The target was a phage regulatory protein of the Rha family from Bacillota, and the sequence shown may be only one domain of it. The binder was a minibinder of 71 residues. All structures and outcomes described here were computed, not measured in a laboratory.

Target sequence: MTKLKEERTARVQAERTNAILMHVNKTYTATEIAKELGFKSAIALNNDLGSRKIQFRQNDTWLLYSRYADCGYVEIKQEVLDNGKVIYHRRFTQLGREWLVKIYNKEQLKASVN

Starting binder sequence: NNNMTRAELLRAIRIMLIMFIVVQRMIDRTEELIERTSSRRVRRALERELRRLRRIRRRIFEALQRLARQQ

Predicted starting complex, target first:
């Protein structure tokens, strides 16, 4: 039984790693992640992450708390507008996507087992 | 300079992939230990190690991103 669980765990880890590496340069908006996780909107996802103390809002931007901030979960995409103004978009990386999927799948498994 | 041969590039990617897998296993193990410990002192130590491992994984991931752009 322990060896079968170890084999299943290793297979799941290999599948996660493969998914990350196949799309290493792809990034995702909060809207895309929200759709994947079953949230109504990016706003709903961001608020839920805020309630979990994963991130906080500063000006019109969500920022990860320090324990998550240097893990490579997000990138900031810079855009320069035609008038020279610079805007910044937060994008989730493949690491960030997998991390959020893991958080919410863990919650889903707990609910179904009860 | 950036003129790696294809063989050198593929070797570098393979090394980074192996390192990524190893570090990911260490992260998963550390997360399991955090869930099982009841000691606050031990949990804090494990959380520091987890942050360290996640930074290492970030560096490997960023290296893979750079190598993938050179293809």
């Amino acid at each position: 039984m322990t060896k079968l669980k170890e084999e299943r765990t290793a297979r799941v880890q290999a599948e996660r790693t493969n998914a990350i590496l196949m799309h290493v340069n792809k990034t995702y908006t909060a809207t895309e992640i929200a759709k994947e996780l079953g949230f109504k909107s990016a706003i709903a996802l961001n608020n839920d992450l805020g309630s979990r103390k994963i991130q906080f809002r500063q000006n019109d931007t969500w920022l990860l708390y320090s324990r998550y901030a240097d893990c490579g979960y997000v990138e900031i995409k810079q855009e320069v507008l035609d008038n020279g103004k610079v805007i910044y978009h937060r994008r989730f990386t493949q690491l960030g996507r997998e991390w959020l999927v893991k958080i919410y799948n863990k919650e889903q498994l707990k609910a179904s087992v009860n | 300079n950036n003129n790696m041969t294809r063989a050198e590039l593929l070797r570098a990617i393979r090394i980074m992939l192996i390192m990524f897998i190893v570090v990911q296993r260490m992260i998963d193990r550390t997360e399991e230990l955090i869930e099982r410990t009841s000691s606050r002192r031990v949990r804090r130590a494990l959380e520091r190690e987890l942050r360290r491992l996640r930074r290492i994984r970030r560096r490997i991931f960023e290296a893979l991103q750079r190598l993938a752009r050179q293809q």

The starting design laid two helices against the target. On the binder's helix 1, Phe20 packed on the target's Ile20 and Leu95, while Asp28 and Glu31 formed salt bridges with the target's Lys102 and Glu35 formed one with Lys106. Helix 2 supplied the rest. Its Arg51 packed on the target's Arg67, Arg54 and Arg58 lay against Cys71, and Arg55 paired with Asp70. Arg57 hydrogen-bonded to Tyr73, Phe61 filled a largely greasy patch around Ile20, Val24 and Leu95, and Gln65 reached Val24, Asn25 and Glu75. This design was the first reference. Each candidate was compared with the reference of its moment and replaced it only if it was predicted to be better.

The first candidate carried the mutation Gln65 to Gly, near the end of the binder's helix 2. Gln65 had hydrogen-bonded to the backbone of the target's Val24 and to Glu75, and had packed on Val24 and Asn25. With Gln65 to Gly, the binder likely ranked far below the reference, which stayed in place. The model found no placement of the variant it could trust, so no new contacts can be described. Glycine has no side chain with which to replace those interactions, a probable reason for the drop.

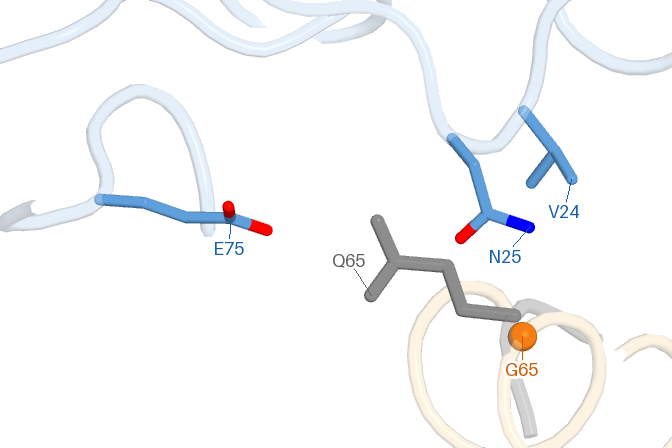
Gln65 to Gly, laid onto the earlier design's pose, with the old side chain in gray, the new residue in orange and the target's Val24, Asn25 and Glu75 in blue. Here and below, any dashes link polar atoms that lie close in one sampled model; the text counts only contacts that most of the models share.

The next candidate combined Glu35 to Gln on helix 1 with Leu64 to Ile on helix 2. Glu35 had held a salt bridge with the target's Lys106, and Leu64 had made only slight contact with Leu21 and Val24. The binder was altered by both mutations at once, and its predicted grip on the target was greatly loosened. The reference did not change. The predicted pose was too uncertain to read contacts from, and this pair alone could not show which mutation mattered.

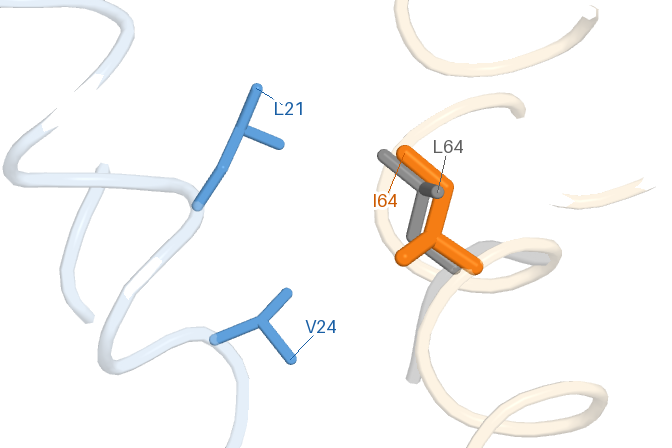
Leu64 to Ile, laid onto the earlier design's pose, near the target's Leu21 and Val24.

Another pair followed: Glu35 to Asp, again at the residue that bridged to the target's Lys106, and Gln65 to Leu, at the residue that bonded to Val24's backbone and to Glu75. With both engineered into the binder, the target was predicted to find it a far looser partner, and the reference was kept. Again no dependable pose emerged. Leucine is similar in size to glutamine but cannot hydrogen-bond through its side chain, which may have contributed, though the pair left the blame unassigned.

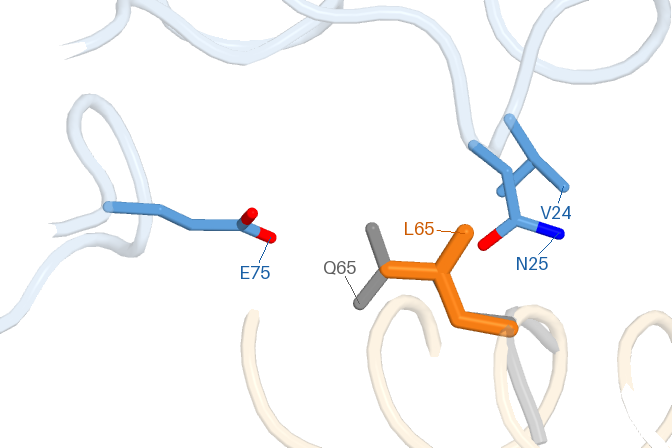
Gln65 to Leu, laid onto the earlier design's pose, with the target's Val24, Asn25 and Glu75.

Leu17 to Phe on helix 1 and Arg54 to Gly on helix 2 came next. Leu17 had only brushed the target's Leu21, whereas Arg54 had packed on Cys71. For this pair, the model expected binding to fall steeply, so the reference stood. The modelled complex was not reliable enough to show what either new residue touched. Glycine would have removed the whole side chain that covered Cys71, but the effect of the larger phenylalanine could not be separated from that loss.

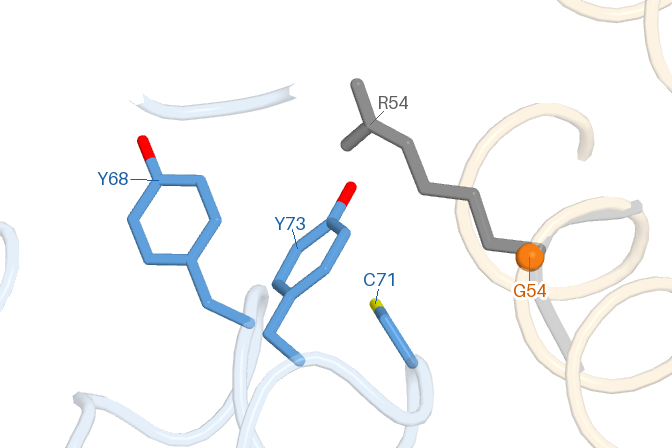
Arg54 to Gly, laid onto the earlier design's pose, with the target's Tyr68, Cys71 and Tyr73.

Glu35 to Gln was then tried alone, removing the partner of the target's Lys106. With this mutation, the binder likely ranked far below the reference, which was retained. No pose could be trusted here either. Glutamine is close to glutamate in size but neutral, so the lost negative charge was the likeliest reason. The result also showed that this mutation was enough to account for the earlier drop alongside Leu64 to Ile, leaving the effect of Ile64 unknown.

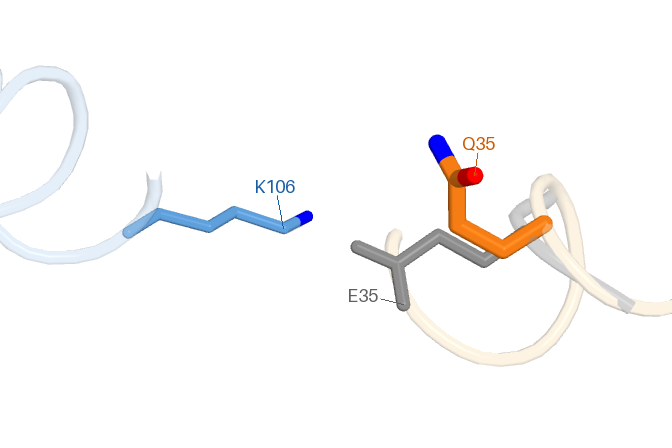
Glu35 to Gln, laid onto the earlier design's pose, with the target's Lys106.

The next candidate changed Arg58 to Phe, in the middle of helix 2, where the arginine had packed on the target's Cys71 and Gly72. The binder was altered by this single mutation, and its predicted grip on the target was tightened. It became the new reference. Phe58 packed on the same two residues, so the list of contacts did not explain the gain. A plausible reading is that a broad, uncharged aromatic ring suited this surface better than a charged chain.

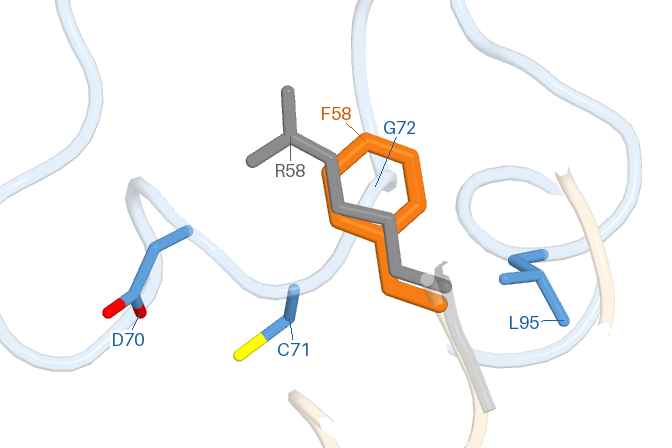
Arg58 to Phe, with the target's Asp70, Cys71, Gly72 and Leu95.

Gln65 to Ser returned to the end of helix 2. In the new reference, Gln65 still hydrogen-bonded to the backbone of the target's Val24 and packed on Val24 and Asn25. If serine were engineered in at this position, the target was predicted to find the binder a far looser partner, so the reference with Phe58 was kept. The model gave no firm pose. Serine is polar but much shorter than glutamine, and probably could not cover the same ground.

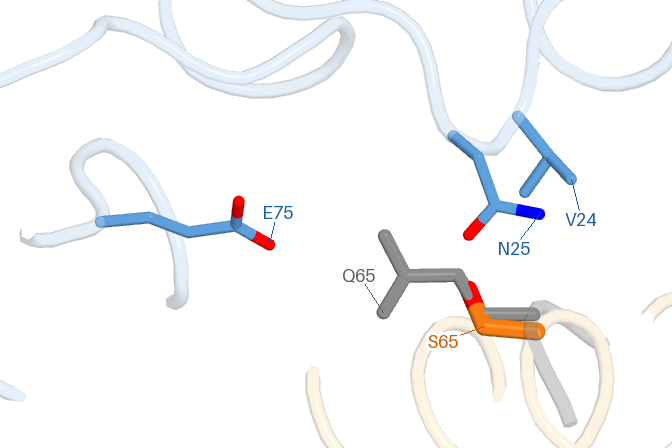
Gln65 to Ser, laid onto the earlier design's pose, with the target's Val24, Asn25 and Glu75.

A further candidate joined Phe20 to Leu on helix 1 with Arg55 to Ile on helix 2. Phe20 had packed on the target's Ile20 and Leu95, and Arg55 had both packed on Asp70 and formed a salt bridge with it. For this pair, the model expected binding to fall sharply, and the reference remained. The binder shifted on the target, Leu20 kept no steady contact, and Ile55 met Asp70 only faintly. Isoleucine has no charge to pair with an aspartate, a likely part of the loss, but the two mutations could not be told apart.

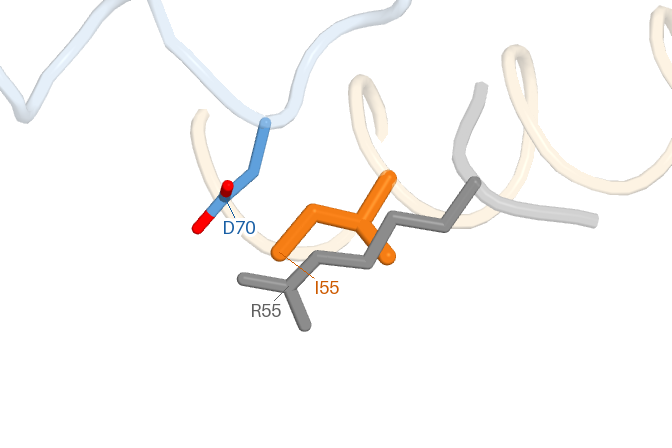
Arg55 to Ile, with the target's Asp70.

Next came Arg51 to His, early in helix 2, and Ala68 to Asn, near its end. Arg51 had packed on the target's Arg67, hydrogen-bonded to the backbone of Ser66 and bridged to Asp70; Ala68 had made slight contact with Val24 and Asn25. With both mutations, the binder likely ranked above the reference, and it took over that role. His51 still packed on Arg67 and hydrogen-bonded to Asp70, while Asn68 packed on Val24. Asparagine is larger than alanine, which may explain its firmer contact, but the gain belonged to the pair.

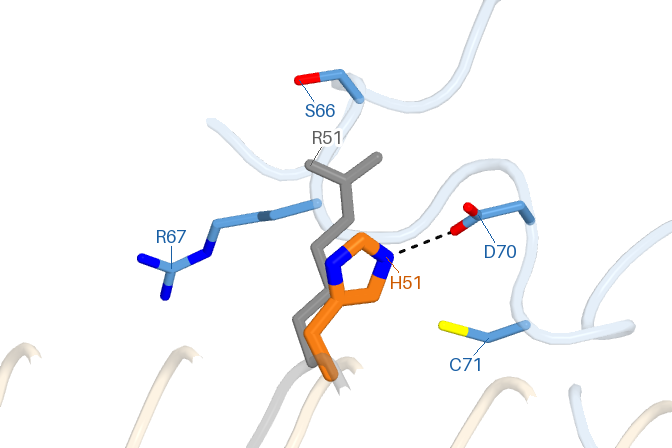
Arg51 to His, with the target's Ser66, Arg67, Asp70 and Cys71.

Asp28 to Tyr and Phe58 to His were then combined. Asp28 had packed on the target's Gln13 and bridged to Lys102, and Phe58 had covered Asp70, Cys71 and Gly72. The binder was altered at both helices, and its predicted grip on the target was greatly loosened; the reference was unchanged. The new residues could not be placed with confidence. Tyrosine lacks the negative charge that had met Lys102, and histidine is smaller and more polar than phenylalanine, so either swap might have hurt.

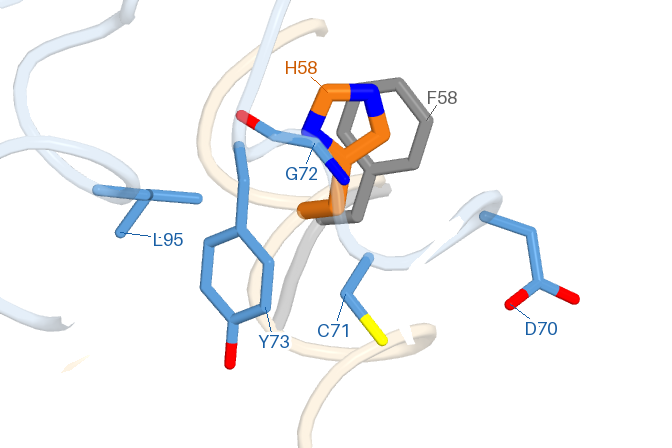
Phe58 to His, laid onto the earlier design's pose, with the target's Asp70, Cys71, Gly72, Tyr73 and Leu95.

Two neighbors at the end of helix 2 changed together: Asn68 to Ile, where asparagine had packed on the target's Val24, and Arg69 to Leu, where arginine had hydrogen-bonded to Asn25. With both engineered in, the target was predicted to find the binder a much looser partner, and the reference held its place. Ile68 still packed on Val24 and Leu69 packed on Asn25, but the hydrogen bond was gone, as was Phe61's packing on Thr93. Leucine's side chain cannot hydrogen-bond, a possible reason, though neither mutation was isolated.

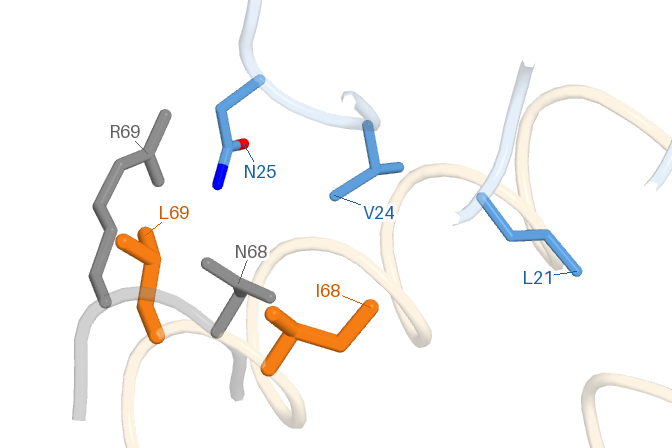
Asn68 to Ile and Arg69 to Leu, with the target's Leu21, Val24 and Asn25.

Phe58 to Gln tested a polar chain against the target's Asp70, Cys71 and Gly72. For this mutation, the model expected binding to fall heavily, and the reference stayed. No credible pose was returned, so Gln58's contacts are unknown. Glutamine has no aromatic ring and is more polar than phenylalanine, which probably made it a poor replacement here.

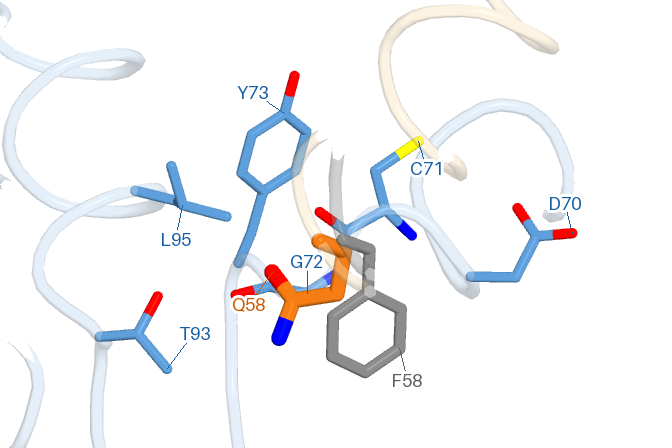
Phe58 to Gln, laid onto the earlier design's pose, with the target's Asp70, Cys71, Gly72, Tyr73, Thr93 and Leu95.

Phe58 to Leu kept a greasy side chain at the same place. With this mutation, the binder likely ranked below the reference, by a plain margin rather than a very large one, and was not carried forward. Leu58 packed on the target's Cys71 and Gly72 but no longer on Asp70. Elsewhere, the binder's Leu17 gained packing on Thr17, while Phe61 lost Thr93. Leucine is smaller than phenylalanine and not aromatic, which likely left this surface less well covered.

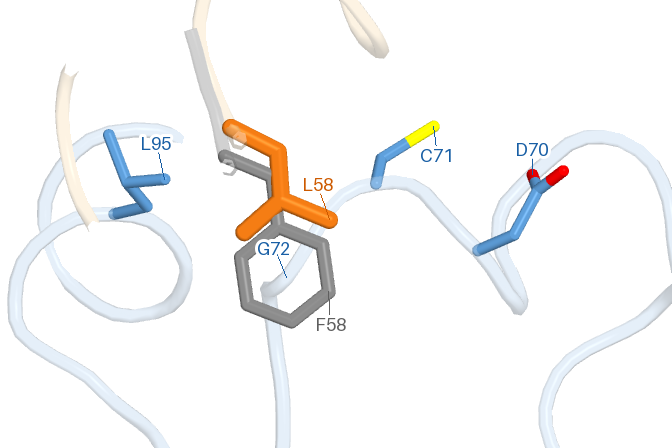
Phe58 to Leu, with the target's Asp70, Cys71, Gly72 and Leu95.

Glu35 to Asp was now tried by itself, at the helix 1 position that bridged to the target's Lys106. The binder was altered by this mutation alone, and its predicted grip on the target was tightened, making it the new reference. Surprisingly, Asp35 had no steady contact with the target, while Leu17 gained packing on Thr17. Aspartate keeps the negative charge that glutamine lacks, which may be why it was tolerated, but the contacts did not fully explain an improvement.

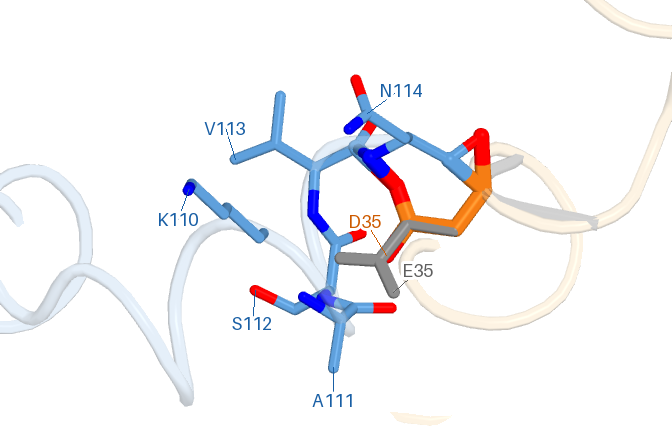
Glu35 to Asp, with the old binder laid onto the new pose, near the target's Lys110, Ala111, Ser112, Val113 and Asn114.

Phe61 to Leu altered the greasy center of helix 2, where phenylalanine had packed on the target's Val24, Thr93, Gln94 and Leu95. If it were engineered in, the target was predicted to find the binder a far looser partner, so the reference with Asp35 was kept. Leu61 held only Val24, and the binder shifted. Leu10 and Ile13 gained contacts around the target's Ala10 and Gln13, but Ile13 lost Leu21, Leu17 lost Thr17 and Phe20 lost Ile20. Leucine is smaller than phenylalanine, and probably could not fill the same space.

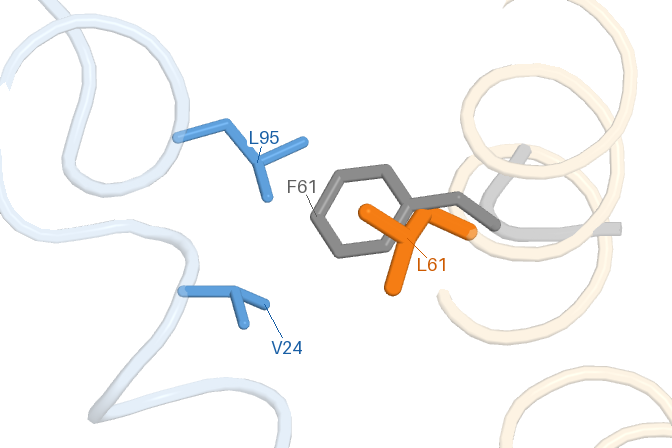
Phe61 to Leu, with the old binder laid onto the new pose and the target's Val24 and Leu95.

Glu47 to Asp came next, at a helix 2 residue that formed a salt bridge with the target's Arg67. For this mutation, the model expected binding to hold at about the same level, and the reference was not replaced. Asp47 made only marginal contact with Arg67. Aspartate has the same charge but a shorter side chain, which likely weakened the contact without much predicted cost.

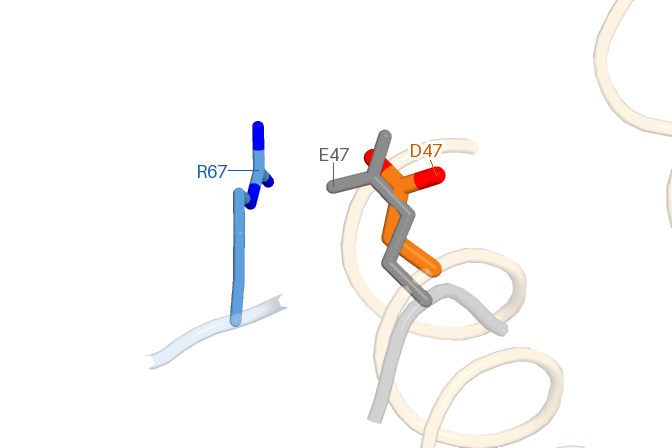
Glu47 to Asp, with the target's Arg67.

Leu17 to Phe reappeared, now with Asp35 to Met. Leu17 had packed on the target's Thr17, Ile20 and Leu21, while Asp35 had touched nothing steadily. With both mutations, the binder likely ranked far below the reference, which remained. Once more there was no pose to rely on. Phenylalanine may have been too large for its place, and methionine removed a negative charge, but the pair did not separate these explanations.

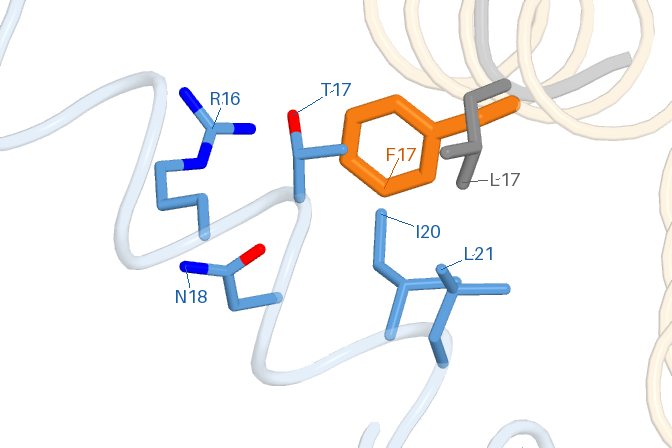
Leu17 to Phe, laid onto the earlier design's pose, with the target's Arg16, Thr17, Asn18, Ile20 and Leu21.

Gln65 to Arg placed a longer, charged chain where glutamine had bonded to the backbone of the target's Val24 and packed on Val24 and Asn25. The binder was altered by this mutation, yet its predicted grip on the target was kept about as it was, and the reference stayed. Arg65 retained the bond to Val24's backbone and the packing there, added a salt bridge with Glu75, and hydrogen-bonded to Asn25 through its own backbone. Being long and able to hydrogen-bond, arginine could plausibly stand in for glutamine.

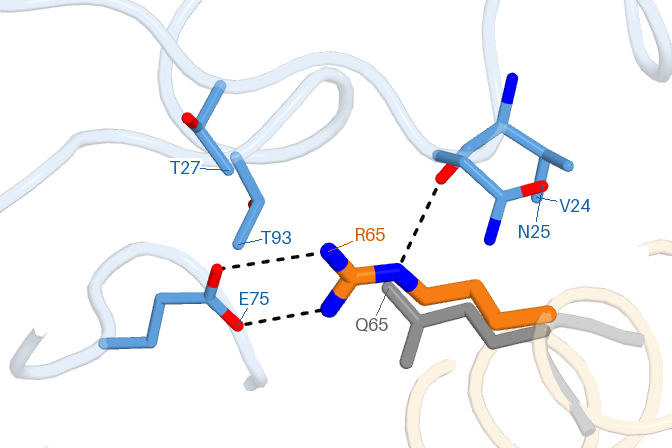
Gln65 to Arg, with the target's Val24, Asn25, Thr27, Glu75 and Thr93.

Ile34 to Val, on helix 1, changed a residue with no steady contact with the target. If it were engineered in, the target was predicted to find the binder an essentially unchanged partner, and the reference was retained. Val34 made no steady contact either. The two side chains are both greasy and differ little in size, which fits so small an effect.

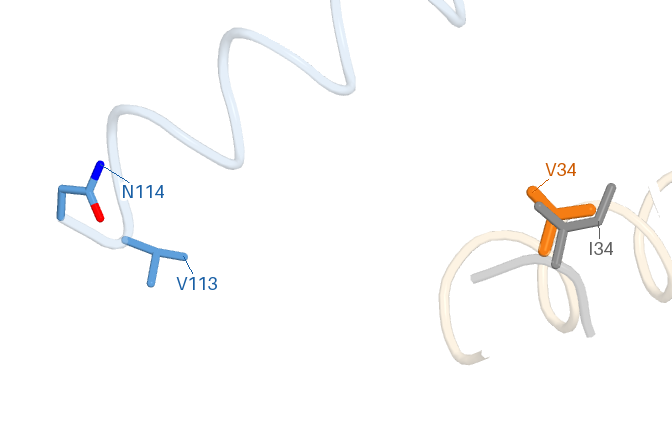
Ile34 to Val, near the target's Val113 and Asn114.

The overall best was therefore the reference carrying Asp35, His51, Phe58 and Asn68, predicted to bind far better than the starting design.

Final binder sequence: NNNMTRAELLRAIRIMLIMFIVVQRMIDRTEELIDRTSSRRVRRALERELHRLRRIRFRIFEALQRLNRQQ

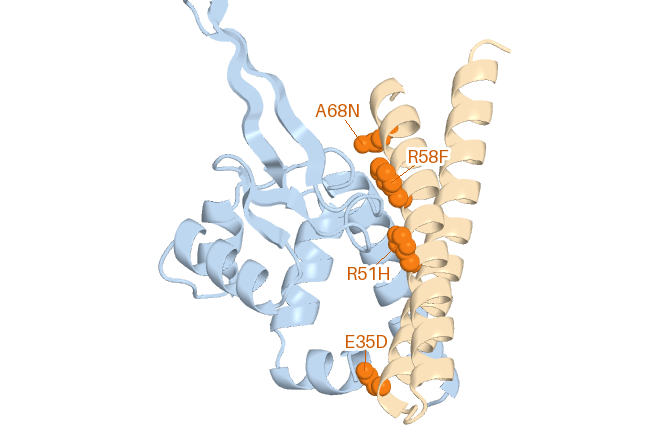
The whole final complex, with the target in pale blue, the binder in pale orange and the side chains that differ from the start as orange spheres.

Taken together, the predictions favored a binder whose helix 2 carried most of the interface. At position 58, facing the target's Asp70, Cys71 and Gly72, they favored phenylalanine: arginine and leucine ranked lower and glutamine much lower, while histidine failed only in company with another mutation. At position 61, phenylalanine was again preferred, and leucine alone was predicted to cost a great deal. Position 65 called for a long side chain able to hydrogen-bond to Val24's backbone. Glutamine and arginine served about equally, glycine and serine did not, and leucine fared badly in a pair.

On helix 1, position 35 seemed to want a negative charge, even without a lasting contact: neutral glutamine alone was predicted to be far worse, and aspartate alone better. Acidic residues at 28 and 31 matched the target's Lys102, though 31 was never varied and 28 only in a pair. Histidine at 51 and asparagine at 68 were favored together, so their separate value is unknown. The predictions also advised caution about replacing Phe20 with leucine, Arg55 with isoleucine, Arg54 with glycine or Leu17 with phenylalanine, although each was tested only alongside another mutation. Small changes at 34 and 47 appeared to matter little. Above all, the predictions argued against trimming the large aromatic residues at 58 and 61 or shortening the polar reach at 65.